The target is a RING-type domain-containing protein from Haemaphysalis longicornis.

Target sequence: MASAGTQYTVFGFDSRIDWKPTVFVDGLPRNRVCSACSMVSSAIALLPCNHLLCNKCYESRGDGECSRCPLDQDIWKPEDVAWSTFTKDNLLGRKVSGMCSALSPRENLMRCN

Starting nanobody, numbered sequentially rather than by an antibody scheme: QVQLQESGGGLVQPGGSLRLSCAASGSVSSIFRMGWYRQAPGKQREQVATILRSGNTYYADSVKGRFTISRDNAKNTVYLQMNSLKPEDTAVYYCNALSLIEDYEIEFSWGQGTQVTVSS

Predicted structure:
Amino acid sequence: MASAGTQYTVFGFDSRIDWKPTVFVDGLPRNRVCSACSMVSSAIALLPCNHLLCNKCYESRGDGECSRCPLDQDIWKPEDVAWSTFTKDNLLGRKVSGMCSALSPRENLMRCN
Amino acid sequence: QVQLQESGGGLVQPGGSLRLSCAASGSVSSIFRMGWYRQAPGKQREQVATILRSGNTYYADSVKGRFTISRDNAKNTVYLQMNSLKPEDTAVYYCNALSLIEDYEIEFSWGQGTQVTVSS
Repeated sequence: MASAGTQYTVFGFDSRIDWKPTVFVDGLPRNRVCSACSMVSSAIALLPCNHLLCNKCYESRGDGECSRCPLDQDIWKPEDVAWSTFTKDNLLGRKVSGMCSALSPRENLMRCN
Repeated sequence: QVQLQESGGGLVQPGGSLRLSCAASGSVSSIFRMGWYRQAPGKQREQVATILRSGNTYYADSVKGRFTISRDNAKNTVYLQMNSLKPEDTAVYYCNALSLIEDYEIEFSWGQGTQVTVSS
């Protein structure tokens, strides 16, 4: 069996690729993938419990001084969250399949537009 | 760049106590949080305890009430007081620091680890 890459839905990058399931030939870094919904956003929150939340899942965390991790019930404060960015340029430089059927199968996202 | 030096591991009987230390040096002003992870043979590395710049602390469920993380800011050192140790706590313990650098970049630094063995 040959590796077919890994499919992700991304958002917060570009209207032409956002919300479209896309196969990334070499996958994406695990530290960029939301622990709750498995989508990849341009902004990701690293919680004190080490779970990762995309900004959509983060916004559903609840209000007040403390919030709860949806995965393990740990309580944390918003000030203790480390935010990181996955840049559009980094994402667009990655190899994808199935988007450019008339072209080489390993063209990157930038070349399919 | 942040360098981390652990100490305090060893062999202890069940029910015993140990205190681990981790001294940070280098670019210490960029550190957002420090903590302890552990890895038992054949298992994945797991988070044990974390202390943030704010002073807030977070613990894995398996160690709550038995382990305490603390910090001495003057020495850039964090400690893990481990009480009521169980054979299941046997692992290599690693100190970890997370730094926030410009443009929302996150950088992790790791110590070399210190062995804790709990056995009769």

All structures here are computed, and every verdict on binding is a prediction drawn from a modelled interface, not a measurement.

The first mutant carries F108W in CDR3, where the original phenylalanine only grazes target L46. The substitution is predicted to be neutral, and the starting design remains the template. W108 lies against target N50, and binder F32 and R33 reach L46, but F32 leaves target D80 and V81 and binder I106 leaves A82. The larger ring appears to trade one set of contacts for another.

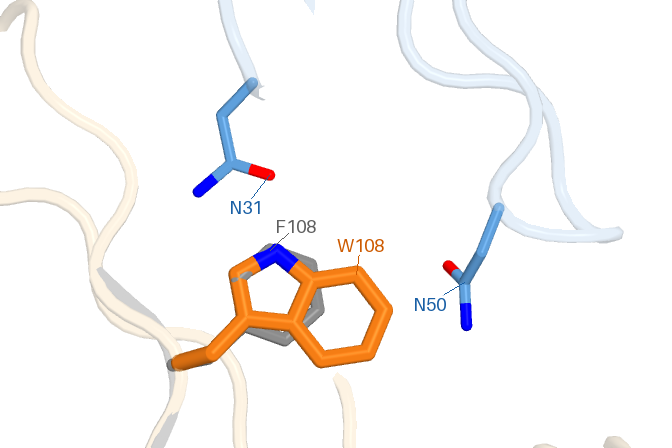
F108W near target N31 and N50, with the old binder laid onto the new pose; in close-ups the old side chain is gray, the new one orange and target residues blue. Each close-up shows one of several predicted models, with close polar atoms joined by dashes; the discussion ignores those that don't recur across predictions.

S54Y replaces a CDR2 serine that hydrogen-bonds to target D80. This mutant ranks worse. The tyrosine loses that bond and makes only marginal contact with target E79, probably because its hydroxyl sits too far from the backbone to meet the carboxylate that serine reaches.

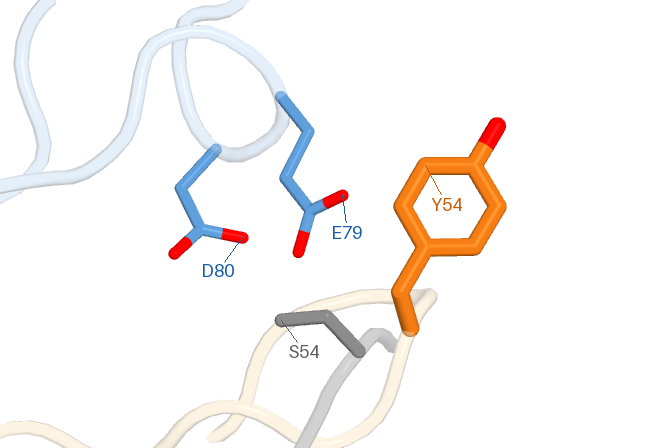
S54Y with target E79 and D80.

F108L puts an aliphatic side chain in place of the ring that brushes target L46. It is predicted to be deleterious, and the mutant cannot be placed on the target with confidence. So light a contact does not explain the loss, although the tolerance of tryptophan suggests that a large aromatic residue is useful here.

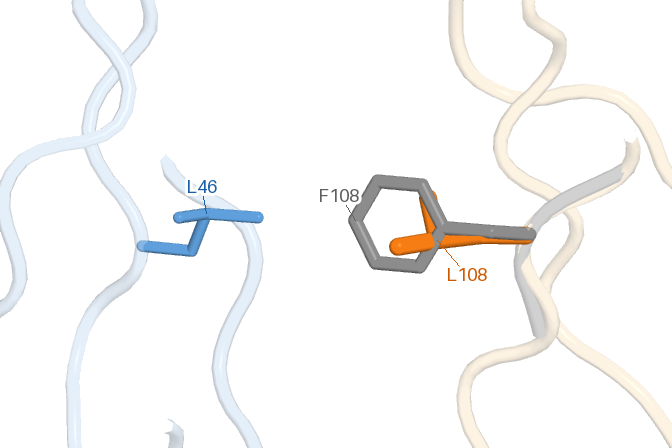
F108L near target L46, with the mutant laid onto the earlier design's pose.

Y58K alters a well-connected CDR2 residue: the tyrosine rests against target P48, W76 and D80, and hydrogen-bonds to D80 and the K77 backbone. The mutant ranks about level with the template, which is retained. Lysine still touches P48, and forms a salt bridge with target D74 and a hydrogen bond to the I75 backbone, while binder Q47 loses its bond to the P48 backbone. A long chain with a charged tip seems able to compensate for the ring.

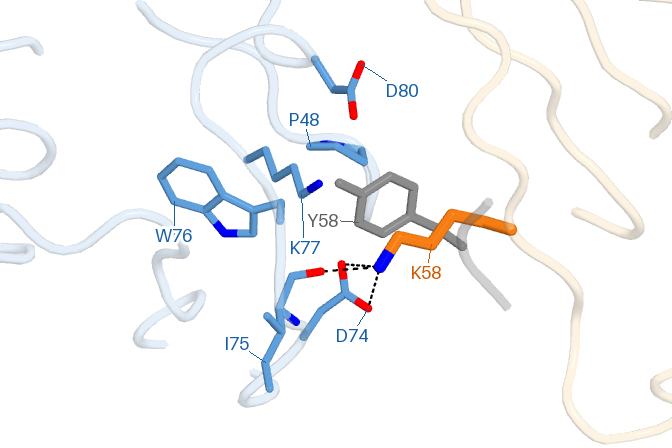
Y58K with target P48, D74, I75, W76, K77 and D80.

In CDR3, I106L exchanges an isoleucine lying on target A82 and S84 for its isomer. The change is predicted to be beneficial, and this mutant becomes the template. Leucine keeps both contacts and adds target L46, which binder L98 now also meets. Branching one carbon farther from the backbone probably helps it span the two target strands that carry these residues.

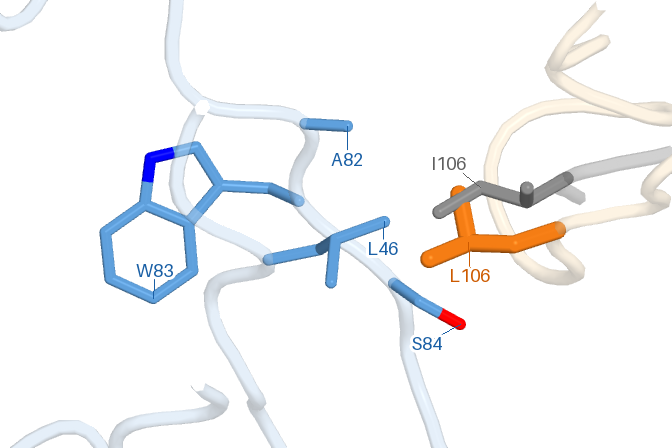
I106L with target L46, A82, W83 and S84.

Y58S shortens the tyrosine that contacts target P48, W76, K77 and D80, while keeping a hydroxyl. The mutant ranks far worse and yields no reliable pose. Set beside the lysine result, this suggests that position 58 needs enough length to reach the target around P48, and that a polar group alone is insufficient.

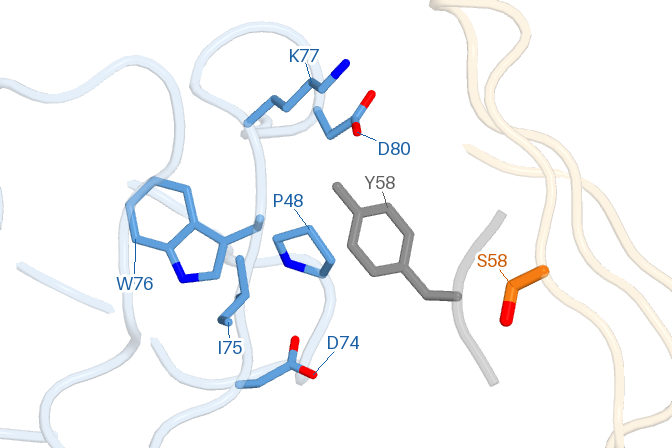
Y58S with target P48, D74, I75, W76, K77 and D80.

L100I modifies a CDR3 leucine that scarcely reaches target A82. The predicted effect is neutral, so the template stands. Isoleucine makes no persistent contact. Elsewhere, binder L52 and Y58 gain target P48 and C49 respectively, while binder N56 loses contacts with E79 and D80, and L98 with L46. Position 100 itself appears to be peripheral.

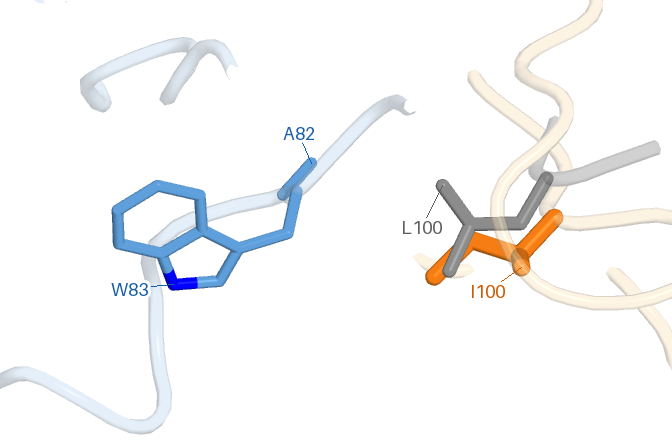
L100I with target A82 and W83.

L52F enlarges a CDR2 leucine that sits against target D80. This mutant ranks better and takes over as the template, carrying L106 with it. The phenylalanine covers target P48 as well as D80, although binder R33 gives up a hydrogen bond to the target L47 backbone. Aromatic rings pack well against proline, and bridging these two target loops plausibly outweighs the lost bond.

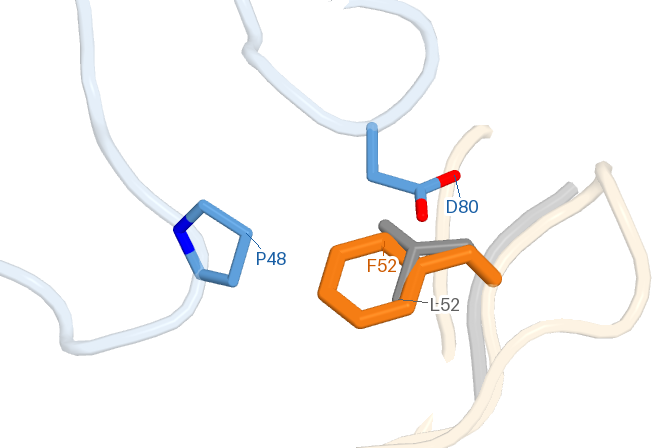
L52F with target P48 and D80.

The next mutant combines Y104N and F108W in CDR3. In the template, Y104 forms a backbone-to-backbone hydrogen bond with target T85, and F108 now rests on target L46. The pair is predicted to be beneficial, and both substitutions enter the template. N104 preserves the backbone bond, adds a side-chain bond to T85 and packs against S84; W108 stays on L46, which binder L106 no longer touches. A small amide suits this hydroxyl-rich strand, and F108W was neutral earlier, so asparagine is a plausible source of the gain. Neither substitution is tested alone in this background, however.

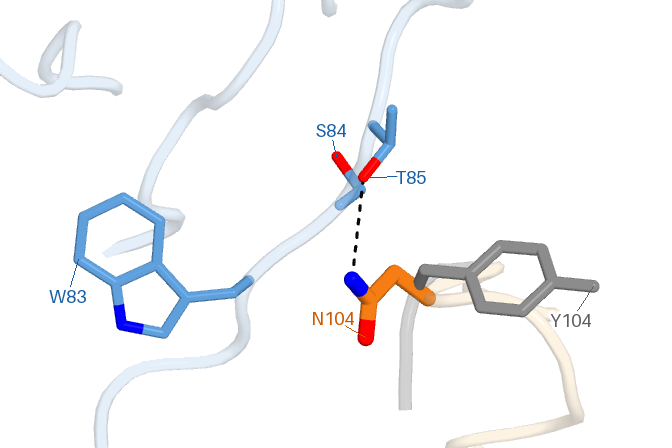
Y104N with target W83, S84 and T85.

F52E and N104Y together replace the ring on target P48 and D80 and the asparagine on target S84 and T85. The mutant ranks far worse, and its pose shifts. E52 loses P48 and brings a negative charge close to D80. Y104 trades the T85 hydrogen bonds for packing, with backbone bonds to target R32 and S84, while binder F32 moves from D80 and V81 to L46. Charge repulsion is a likely contributor, but its effect cannot be separated from that of the reversion.

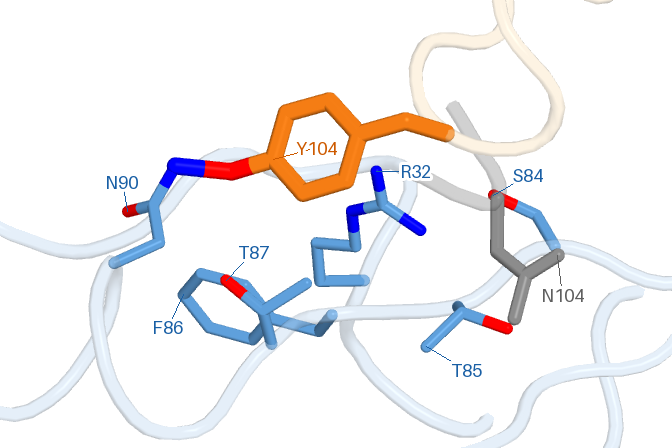
N104Y with target R32, S84, T85, F86, T87 and N90, the old binder laid onto the new pose.

Another pair, F32E and N104D, replaces the CDR1 phenylalanine lying across target D80, V81 and A82, and the asparagine bonded to target T85. The combination is predicted to be deleterious. E32 holds no stable contact, and D104 makes backbone hydrogen bonds with S84 and T85 but lacks the side-chain bond to T85. Lost ring packing, the missing amide donor and added negative charge facing an acidic site could each contribute.

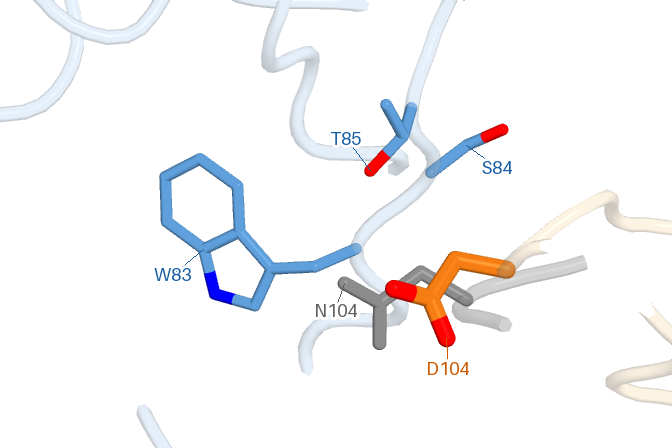
N104D with target W83, S84 and T85.

F32S changes only the ring that covers target D80, V81 and A82. It ranks worse than the template. Serine just skims A82, and neighbouring binder R33 exchanges its bond to target N50 for bonds to the backbone of L46, L47 and D80. These apparently fail to replace the broad nonpolar face of phenylalanine, which glutamate also lacks.

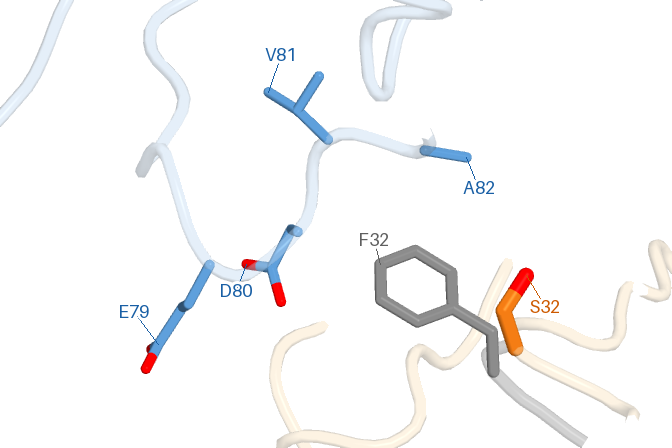
F32S with target E79, D80, V81 and A82.

Y58G removes the side chain of a tyrosine that, in the current template, lies on target P48, C49 and D74. The prediction is again deleterious. Glycine has no lasting contact, and binder N104 loses its S84 packing and side-chain bond to T85, although binder L98 and L106 pick up target L46. As with serine, the likely problem is a residue too short to fill this site.

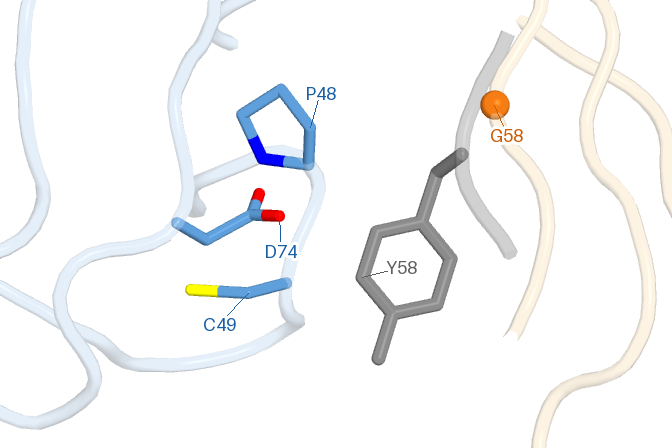
Y58G with target P48, C49 and D74.

L98F introduces a ring at a CDR3 position only loosely in touch with target L46 and A82. The mutant ranks far worse. F98 does pack against L46, as does binder L106, but binder F32 loses target D80 and V81, and binder Q47 loses its bond to the P48 backbone. The added bulk may push the nanobody out of its preferred seating, so that local packing comes at the expense of other contacts.

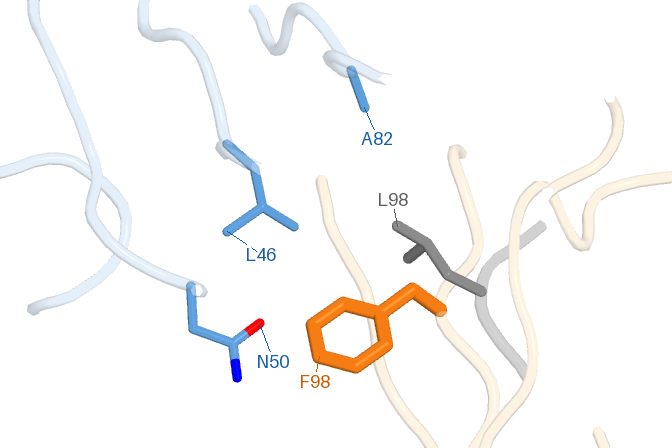
L98F with target L46, N50 and A82.

R33Y and Y58K are made together, replacing the CDR1 arginine that hydrogen-bonds to target N50 and the tyrosine on target P48, C49 and D74. This mutant is predicted to be deleterious. Y33 hardly contacts N50, whereas K58 again touches P48 and pairs with D74. A new salt bridge joins binder E105 to target R32, but binder Q47, N104 and L106 each lose a contact. Since Y58K was neutral before, the loss of arginine's hydrogen bond is suspect, though the template has changed since that comparison.

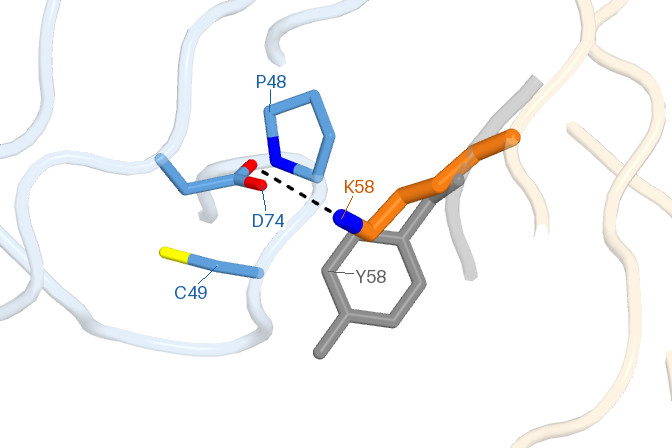
Y58K with target P48, C49 and D74.

L100I is tried in the present template, where the leucine still only brushes target A82. Once more it is predicted to be neutral, and it is not adopted. Isoleucine makes the same faint contact, and binder N104 loses its side-chain bond to target T85. That loss without a clear penalty cautions against resting too much on a single modelled hydrogen bond.

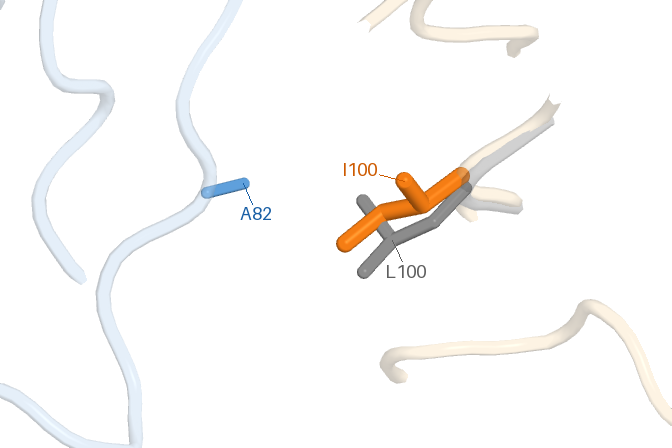
L100I with target A82.

F52Y and N56E alter two CDR2 residues: the phenylalanine on target P48 and D80, and an asparagine that hydrogen-bonds to target E79 and D80. The mutant ranks worse. Y52 keeps the packing and adds a bond to the P48 backbone, while E56 leaves the acidic pair for a salt bridge with target K77. Binder F32 loses D80 and V81, and framework Y37 loses its bond to target N50. Glutamate cannot donate hydrogen bonds to those carboxylates as asparagine does, which may explain the result, but a cost from the tyrosine is not excluded.

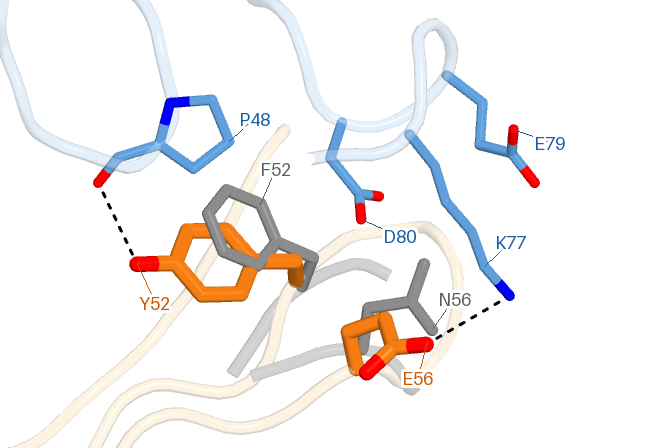
N56E and F52Y with target P48, K77, E79 and D80.

The best design overall carries L52F, Y104N, I106L and F108W. It ranks far better than the starting nanobody, and its interface is predicted with confidence.

Final sequence: QVQLQESGGGLVQPGGSLRLSCAASGSVSSIFRMGWYRQAPGKQREQVATIFRSGNTYYADSVKGRFTISRDNAKNTVYLQMNSLKPEDTAVYYCNALSLIEDNELEWSWGQGTQVTVSS

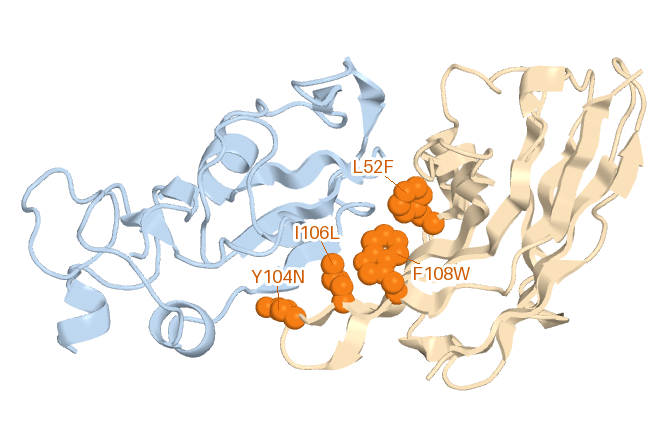
The final complex, with the target pale blue, the binder pale orange and the side chains that differ from the start as orange spheres.

The predictions favor a binder that covers the target's P48 and D80 loops with large side chains. That means phenylalanine at binder position 32 over D80, V81 and A82, phenylalanine at 52 between P48 and D80, and a long residue at 58 to reach P48 and D74, with tyrosine retained and lysine tolerated in the starting design. Around these sit hydrogen-bond donors: binder S54 and N56 for the acidic E79–D80 loop, R33 and Y37 for target N50, and Q47 for the P48 backbone. In CDR3, the models favor leucine at 106 on target A82 and S84, an aromatic residue at 108 near L46 and, less certainly, asparagine at 104 beside T85. Position 100 accepts leucine or isoleucine.

The changes to avoid are small residues at binder positions 32 and 58, leucine at 108, and bulky rings at 54 and 98. Glutamate at 32, 52 or 56, near the target's acidic loop, also appears unfavorable, although that evidence comes entirely from double mutants.